Client: The target is a fungal (Dikarya) adenylate kinase isoenzyme 6 homolog: MPRKQPNIVVTGTPGVGKTSHCELLTSSTGLTHLSMNTIVKEKGCHEGWDEEYQSYTVDEDKLLDVLEDSYDVPTTGGYILDWHACDIFPESWIDLVVVLRTDSTKLYDRLKARKYSERKLQENLDSEIMEVLLQEAREGFPGEGMVVELRSDEADEIEGNVQRITEWVSKWKEDREVQDDDDGD

My starting minibinder is: MASLRERYREIFFQIYDLYKEVGDFDEFVERVKDVLRENNISFDGLLQELAEIQEEEGEEAGFSFEELESALQQARSAIHQRYRKRVND

In silico complex, binder last:
Amino acid sequence: MPRKQPNIVVTGTPGVGKTSHCELLTSSTGLTHLSMNTIVKEKGCHEGWDEEYQSYTVDEDKLLDVLEDSYDVPTTGGYILDWHACDIFPESWIDLVVVLRTDSTKLYDRLKARKYSERKLQENLDSEIMEVLLQEAREGFPGEGMVVELRSDEADEIEGNVQRITEWVSKWKEDREVQDDDDGD
Amino acid sequence: MASLRERYREIFFQIYDLYKEVGDFDEFVERVKDVLRENNISFDGLLQELAEIQEEEGEEAGFSFEELESALQQARSAIHQRYRKRVND
């Protein structure tokens, strides 16, 4: 049975404002925010600590199992999936991928405040410059209109971005209702 | 001072030689990351510079465009795989 609420991925390099966007989207759309960082830590979806990068190594199979079994993501829908590595999600689970981008100079300042190790800071800056997440989103979700690239350099961009996504959610729900009527034979 | 096009041609010669002679893919990936950072350019931007050199010079550029493009795509994939598995608070 097709889900009646969309699943949206919000992705981007740490520091682009994923949490701020997701919190506002929860308020404007009623969708439920799932932070993958939080789930990985709280549900033990990891293989241990990497000293060089000062981070946990994610166990992707366990993460997907938790999302399917505990949150029923593919069937219930209605989630905002907050994660940098969007291509781990099966294409059939996802209705929109939002890639947030921030100028590398501003991103440097934001990440410096997080007390990242030098290696972790550089990896995230390099990833943003290389457009790794944008390209993986486009490759993992090749359907027309699946991937939206949005700027997140200033606070007033966040409000406009949230409005655009909220309008997309409303149209998705409307289109799903029309499709159900047509398929109701 | 060398033009931007000539700067990229020299870069492509260097990383092509590194890819072909060293054979250490991890070292190639790290050099590609340095190139992107030092020039503040994305993978798509770098590949576009390569494509423009190919259009201007064709077979006379002195390196295999197909091999280098493939190697750069492999570097992109390797970088993503390492990055995707890390929790980033």

How does it sit?

Consultant: All structures and binding effects here are computed predictions, not measurements. The binder's L36, F43 and I79 gather around target M130. Its fourth helix runs along the target, with Y83 against H84, N124, S127 and L133, and R84 pairing with E60 and D87. Its tail meets a target strand at Y56 and V58.

Client: Is R to N at position 86, late in helix 4, predicted to strengthen or weaken binding?

Consultant: Predicted to weaken it. R86 forms salt bridges with target D50 and E123 and lies against Y53. Short, neutral asparagine cannot make those bridges, but the variant has no reliable pose, so the cause is uncertain.

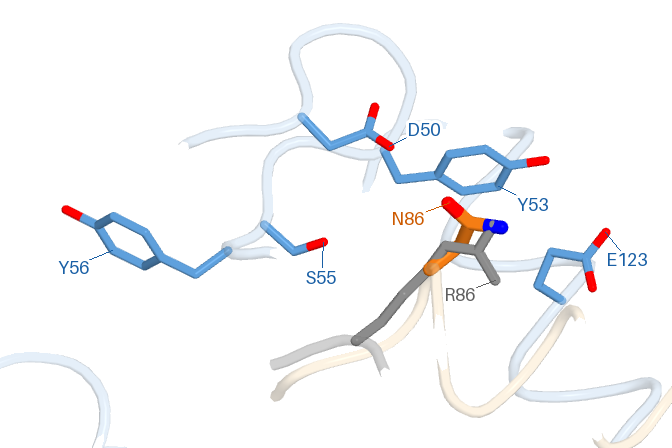
R to N at position 86 near target D50, Y53 and E123, with the old side chain gray, the new orange and target residues blue. The close-ups each come from a single predicted structure, whose polar contacts are dashed; the description keeps to bonds found in a majority of the models.

Client: I was wondering whether R to K at position 76, in helix 4, makes a weaker or stronger binder.

Consultant: An equivalent one, by prediction. Lysine keeps the positive charge, the salt bridge with target E139 and the contact with Q135. The starting design remains the parent.

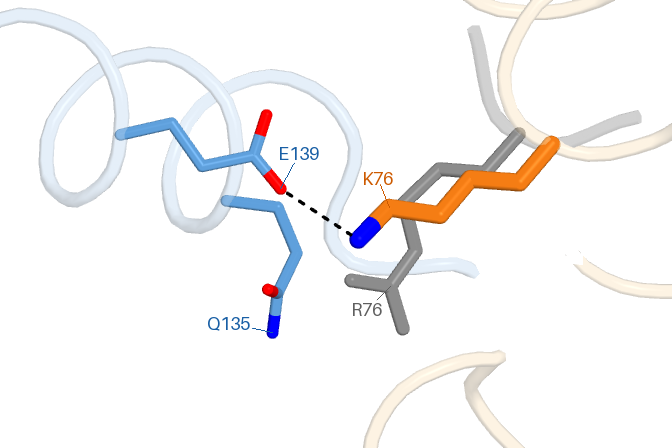
R to K at position 76, with target Q135 and E139.

Client: With F to L at position 43, in helix 3, and Y to G at position 83, is binding tightened or loosened?

Consultant: Loosened, the prediction says, with no dependable pose. F43 rests on target M130, while Y83 fills a broad patch and hydrogen-bonds to N124. Glycine removes that ring and tends to destabilize helices, though neither replacement can be blamed alone.

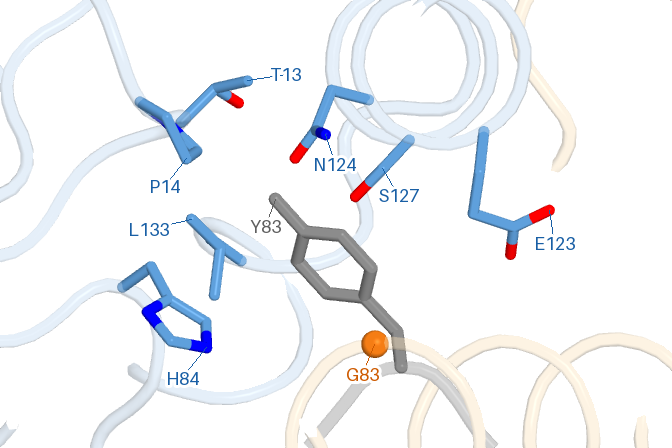
Y to G at position 83, with target H84, N124, S127 and L133.

Client: Can you tell me whether F to L at position 43, R to S at position 76 and R to G at position 82 improve or worsen binding?

Consultant: They are predicted to worsen it, and the placement is uncertain. Serine cannot form R76's salt bridge with target E139, and leucine offers M130 less surface. R82 only grazes target E123, but glycine could loosen helix 4. Any of these might contribute.

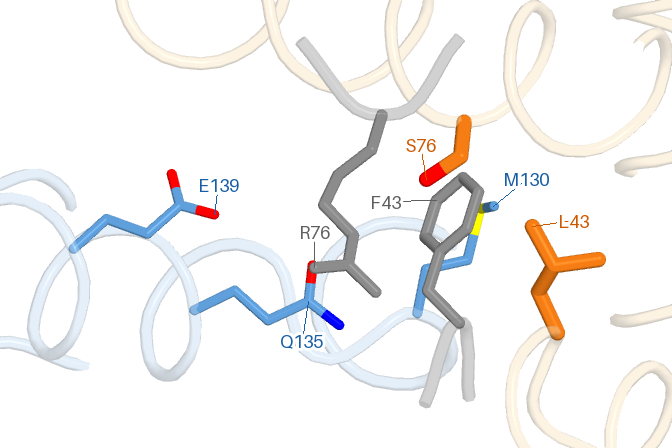
R to S at position 76 and F to L at position 43, with target M130, Q135 and E139.

Client: Is R to Q at position 86 predicted to strengthen or weaken binding?

Consultant: Predicted to strengthen it, so this becomes the parent. Glutamine gives up both salt bridges but keeps the contact with target Y53 and the backbone hydrogen bond to H84. Binder K33 now pairs with E123. Charge is evidently dispensable at 86, and glutamine's extra length over asparagine may matter in this pose.

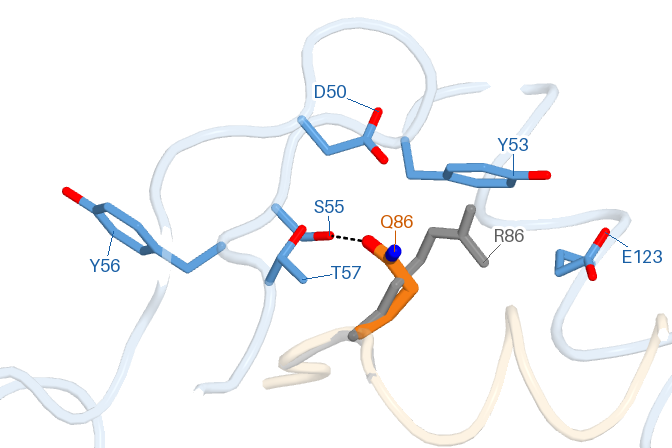
R to Q at position 86, with target D50, Y53 and E123.

Client: Might R to Y at position 37, R to K at position 76 and V to W at position 87 make a weaker or stronger binder?

Consultant: A much weaker one is predicted, with no trustworthy pose. Tyrosine cannot keep the salt bridge from R37, in helix 2, to target D126. Tryptophan may be too bulky where V87, ending helix 4, meets target Y56 and V58. The lysine is neutral alone in the starting design, so suspicion falls on the other two.

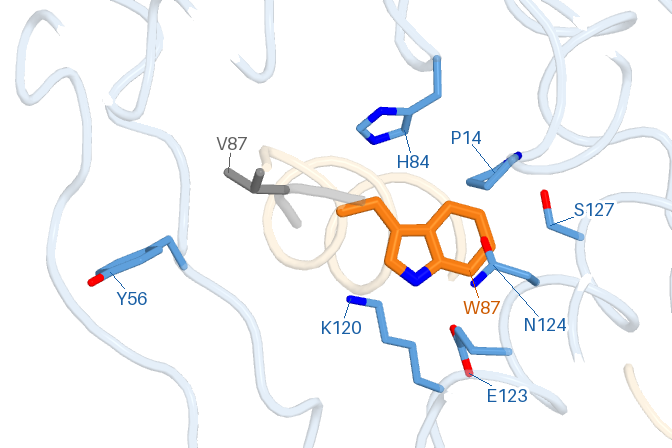
V to W at position 87, laid onto the parent's pose, with target Y56, H84 and N124.

Client: With I to V at position 79 and V to Q at position 87, is binding tightened or loosened?

Consultant: Tightened in the prediction, giving a new parent with a shifted pose. Where I79 touches only target M130, the smaller valine also meets D126, S127 and V132. Position 87 leaves the target strand for P14 and H84, and its new amide hydrogen-bonds to N124. Binder K33 switches from E123 to D126. The replacements arrive together, so neither gets sole credit.

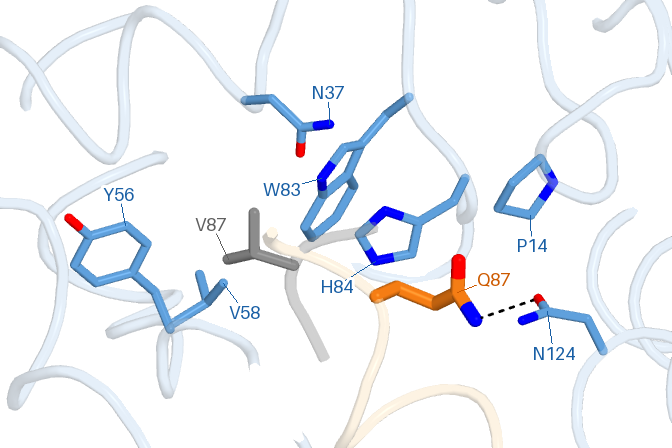
V to Q at position 87, with target P14, Y56, H84 and N124.

Client: Does Y to F at position 83 improve or worsen binding?

Consultant: Neither; it is predicted to be neutral, and the parent keeps tyrosine. Phenylalanine loses the hydrogen bond to target H84's backbone but still contacts P14, H84, N124, S127 and L133. The ring seems to matter more than the hydroxyl.

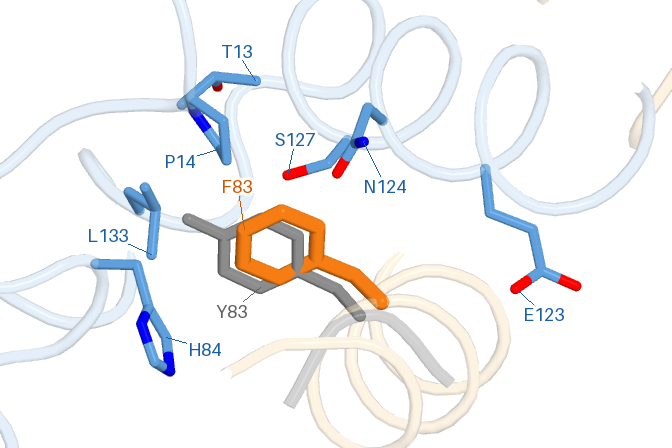
Y to F at position 83, with target P14, H84, N124 and L133.

Client: Is Q to N at position 86 predicted to strengthen or weaken binding?

Consultant: Predicted to strengthen it, and it carries forward. Glutamine touches target Y53 and K120 and hydrogen-bonds to N124. Asparagine instead sits against K120 and E123, bonding to K120's backbone, while binder D89 gains a hydrogen bond to H84. Asparagine fares worse in the starting design, so the shifted pose probably makes the shorter amide suitable.

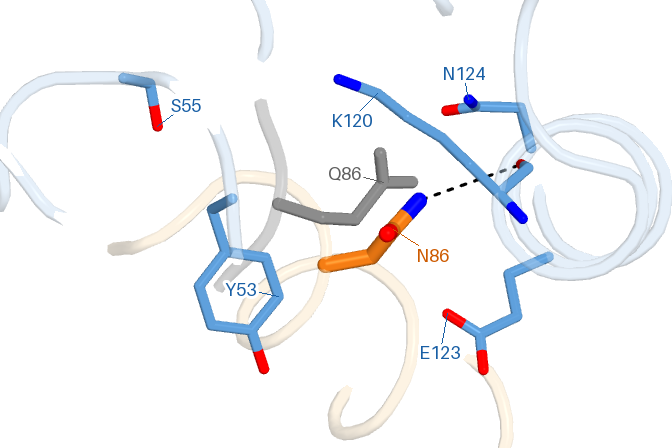
Q to N at position 86, with target K120, E123 and N124.

Client: I was wondering whether F to W at position 43 makes a weaker or stronger binder.

Consultant: A weaker one, as modelled. Tryptophan keeps target M130 and adds E131, but binder R76 leaves M130 and V132 for E139, and N86 trades its bond to K120 for one to E123. The larger ring may disturb the neighboring fit.

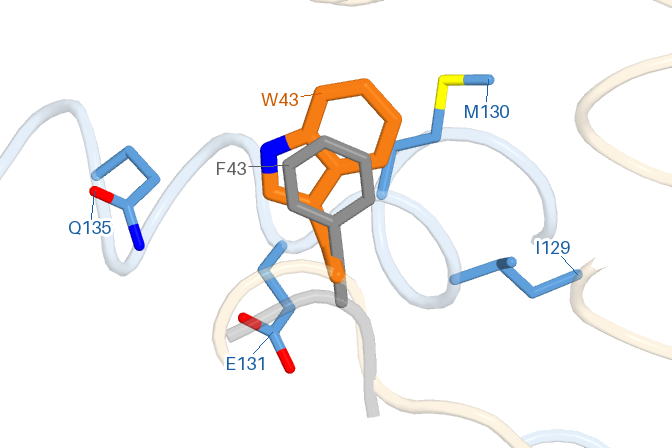
F to W at position 43, with target M130 and E131.

Client: With R to L at position 37, F to L at position 43 and Q to M at position 87, is binding tightened or loosened?

Consultant: Greatly loosened, by prediction. L37 makes fuller contact with target I129, and L43 keeps M130. Methionine lies against target W83 and H84 but loses glutamine's hydrogen bond to N124. Binder R84 also loses a salt bridge with E136, and N88 its backbone pairing with V58. Those polar losses may outweigh the added packing, though no single replacement is isolated.

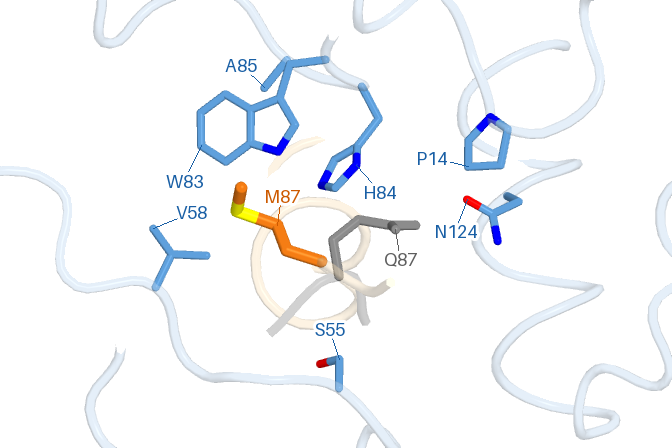
Q to M at position 87, with target W83, H84 and N124.

Client: Can you tell me whether R to Y at position 76 improves or worsens binding?

Consultant: It is predicted to worsen it greatly. Arginine now lies along target M130, V132 and Q135, hydrogen-bonding to Q135. Tyrosine bonds to V132's backbone but loses M130 and the Q135 bond. A long, flexible, positive side chain probably suits this acidic region better than a rigid ring.

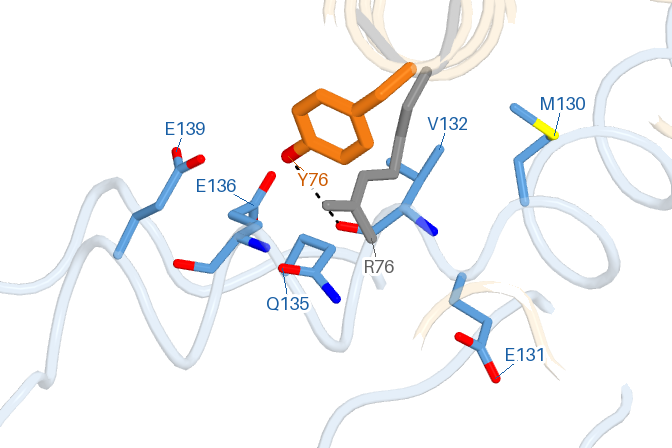
R to Y at position 76, with target M130, V132 and Q135.

Client: Are V to L at position 29, Q to V at position 54 and N to G at position 88 predicted to strengthen or weaken binding?

Consultant: Predicted to strengthen it, making this the parent. In helix 2, leucine reaches target M130, which valine does not. Position 54, in helix 3, has no consistent target contact either way. In the tail, glycine sheds asparagine's contacts with target Y53, S55, Y56 and T57 but keeps the backbone pairing with V58. Better cover of M130 or a more flexible tail could explain the gain.

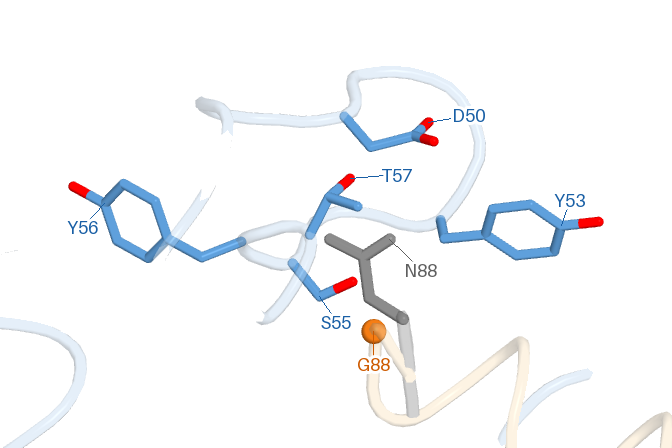
N to G at position 88, with target Y53, S55, Y56 and T57.

Client: Might Y to F at position 83, N to H at position 86 and Q to V at position 87 make a weaker or stronger binder?

Consultant: Far weaker, the prediction says, without a credible pose. In the parent, N86 hydrogen-bonds to target E123 and N124, and Q87 to N124. Valine's side chain cannot do that, and histidine has a different shape. Since phenylalanine alone is neutral in an earlier parent, losing the amides is the likelier cause.

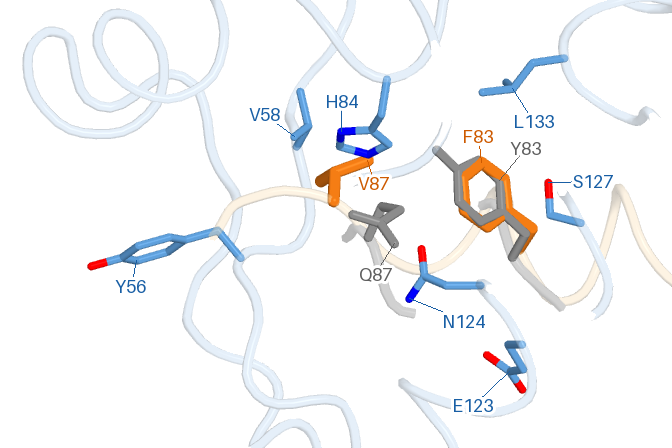
Y to F at position 83 and Q to V at position 87, with target H84, E123 and N124.

Client: With S to G at position 42, in the loop before helix 3, is binding tightened or loosened?

Consultant: Loosened, as computed, so serine stays. Both residues merely brush target E131, and the contacts do not explain the loss.

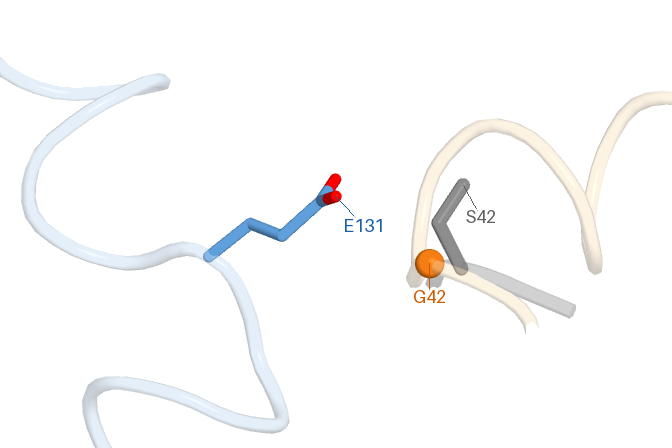
S to G at position 42, with target E131.

Client: Which design comes out best?

Consultant: The one carrying L29, V54, V79, N86, Q87 and G88, which has a confidently modelled interface and is predicted to bind far better than the start: MASLRERYREIFFQIYDLYKEVGDFDEFLERVKDVLRENNISFDGLLQELAEIVEEEGEEAGFSFEELESALQQARSAVHQRYRKNQGD

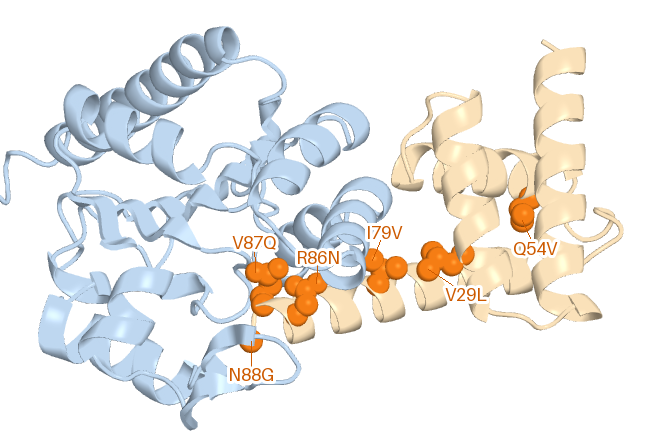
The final complex, target pale blue and binder pale orange, with side chains that differ from the start as orange spheres.

Client: What does this target want from a binder?

Consultant: The predictions favor hydrophobic cover for target M130 from binder L29, F43 and V79, and an aromatic ring at 83 against target P14, S127 and L133. They favor a long, positive side chain at 76 and, in the final pose, amides at 86 and 87 to hydrogen-bond around target N124. Binder K33 and R84 supply salt bridges to the acidic surface, though neither is varied, and position 88 can pair with target V58 through backbone alone.

The predictions disfavor tryptophan at 43, tyrosine at 76 and glycine at 42. Designs that replace Q87 with a hydrophobic residue, or put glycine at 82 or 83, also fare worse, but always alongside other replacements.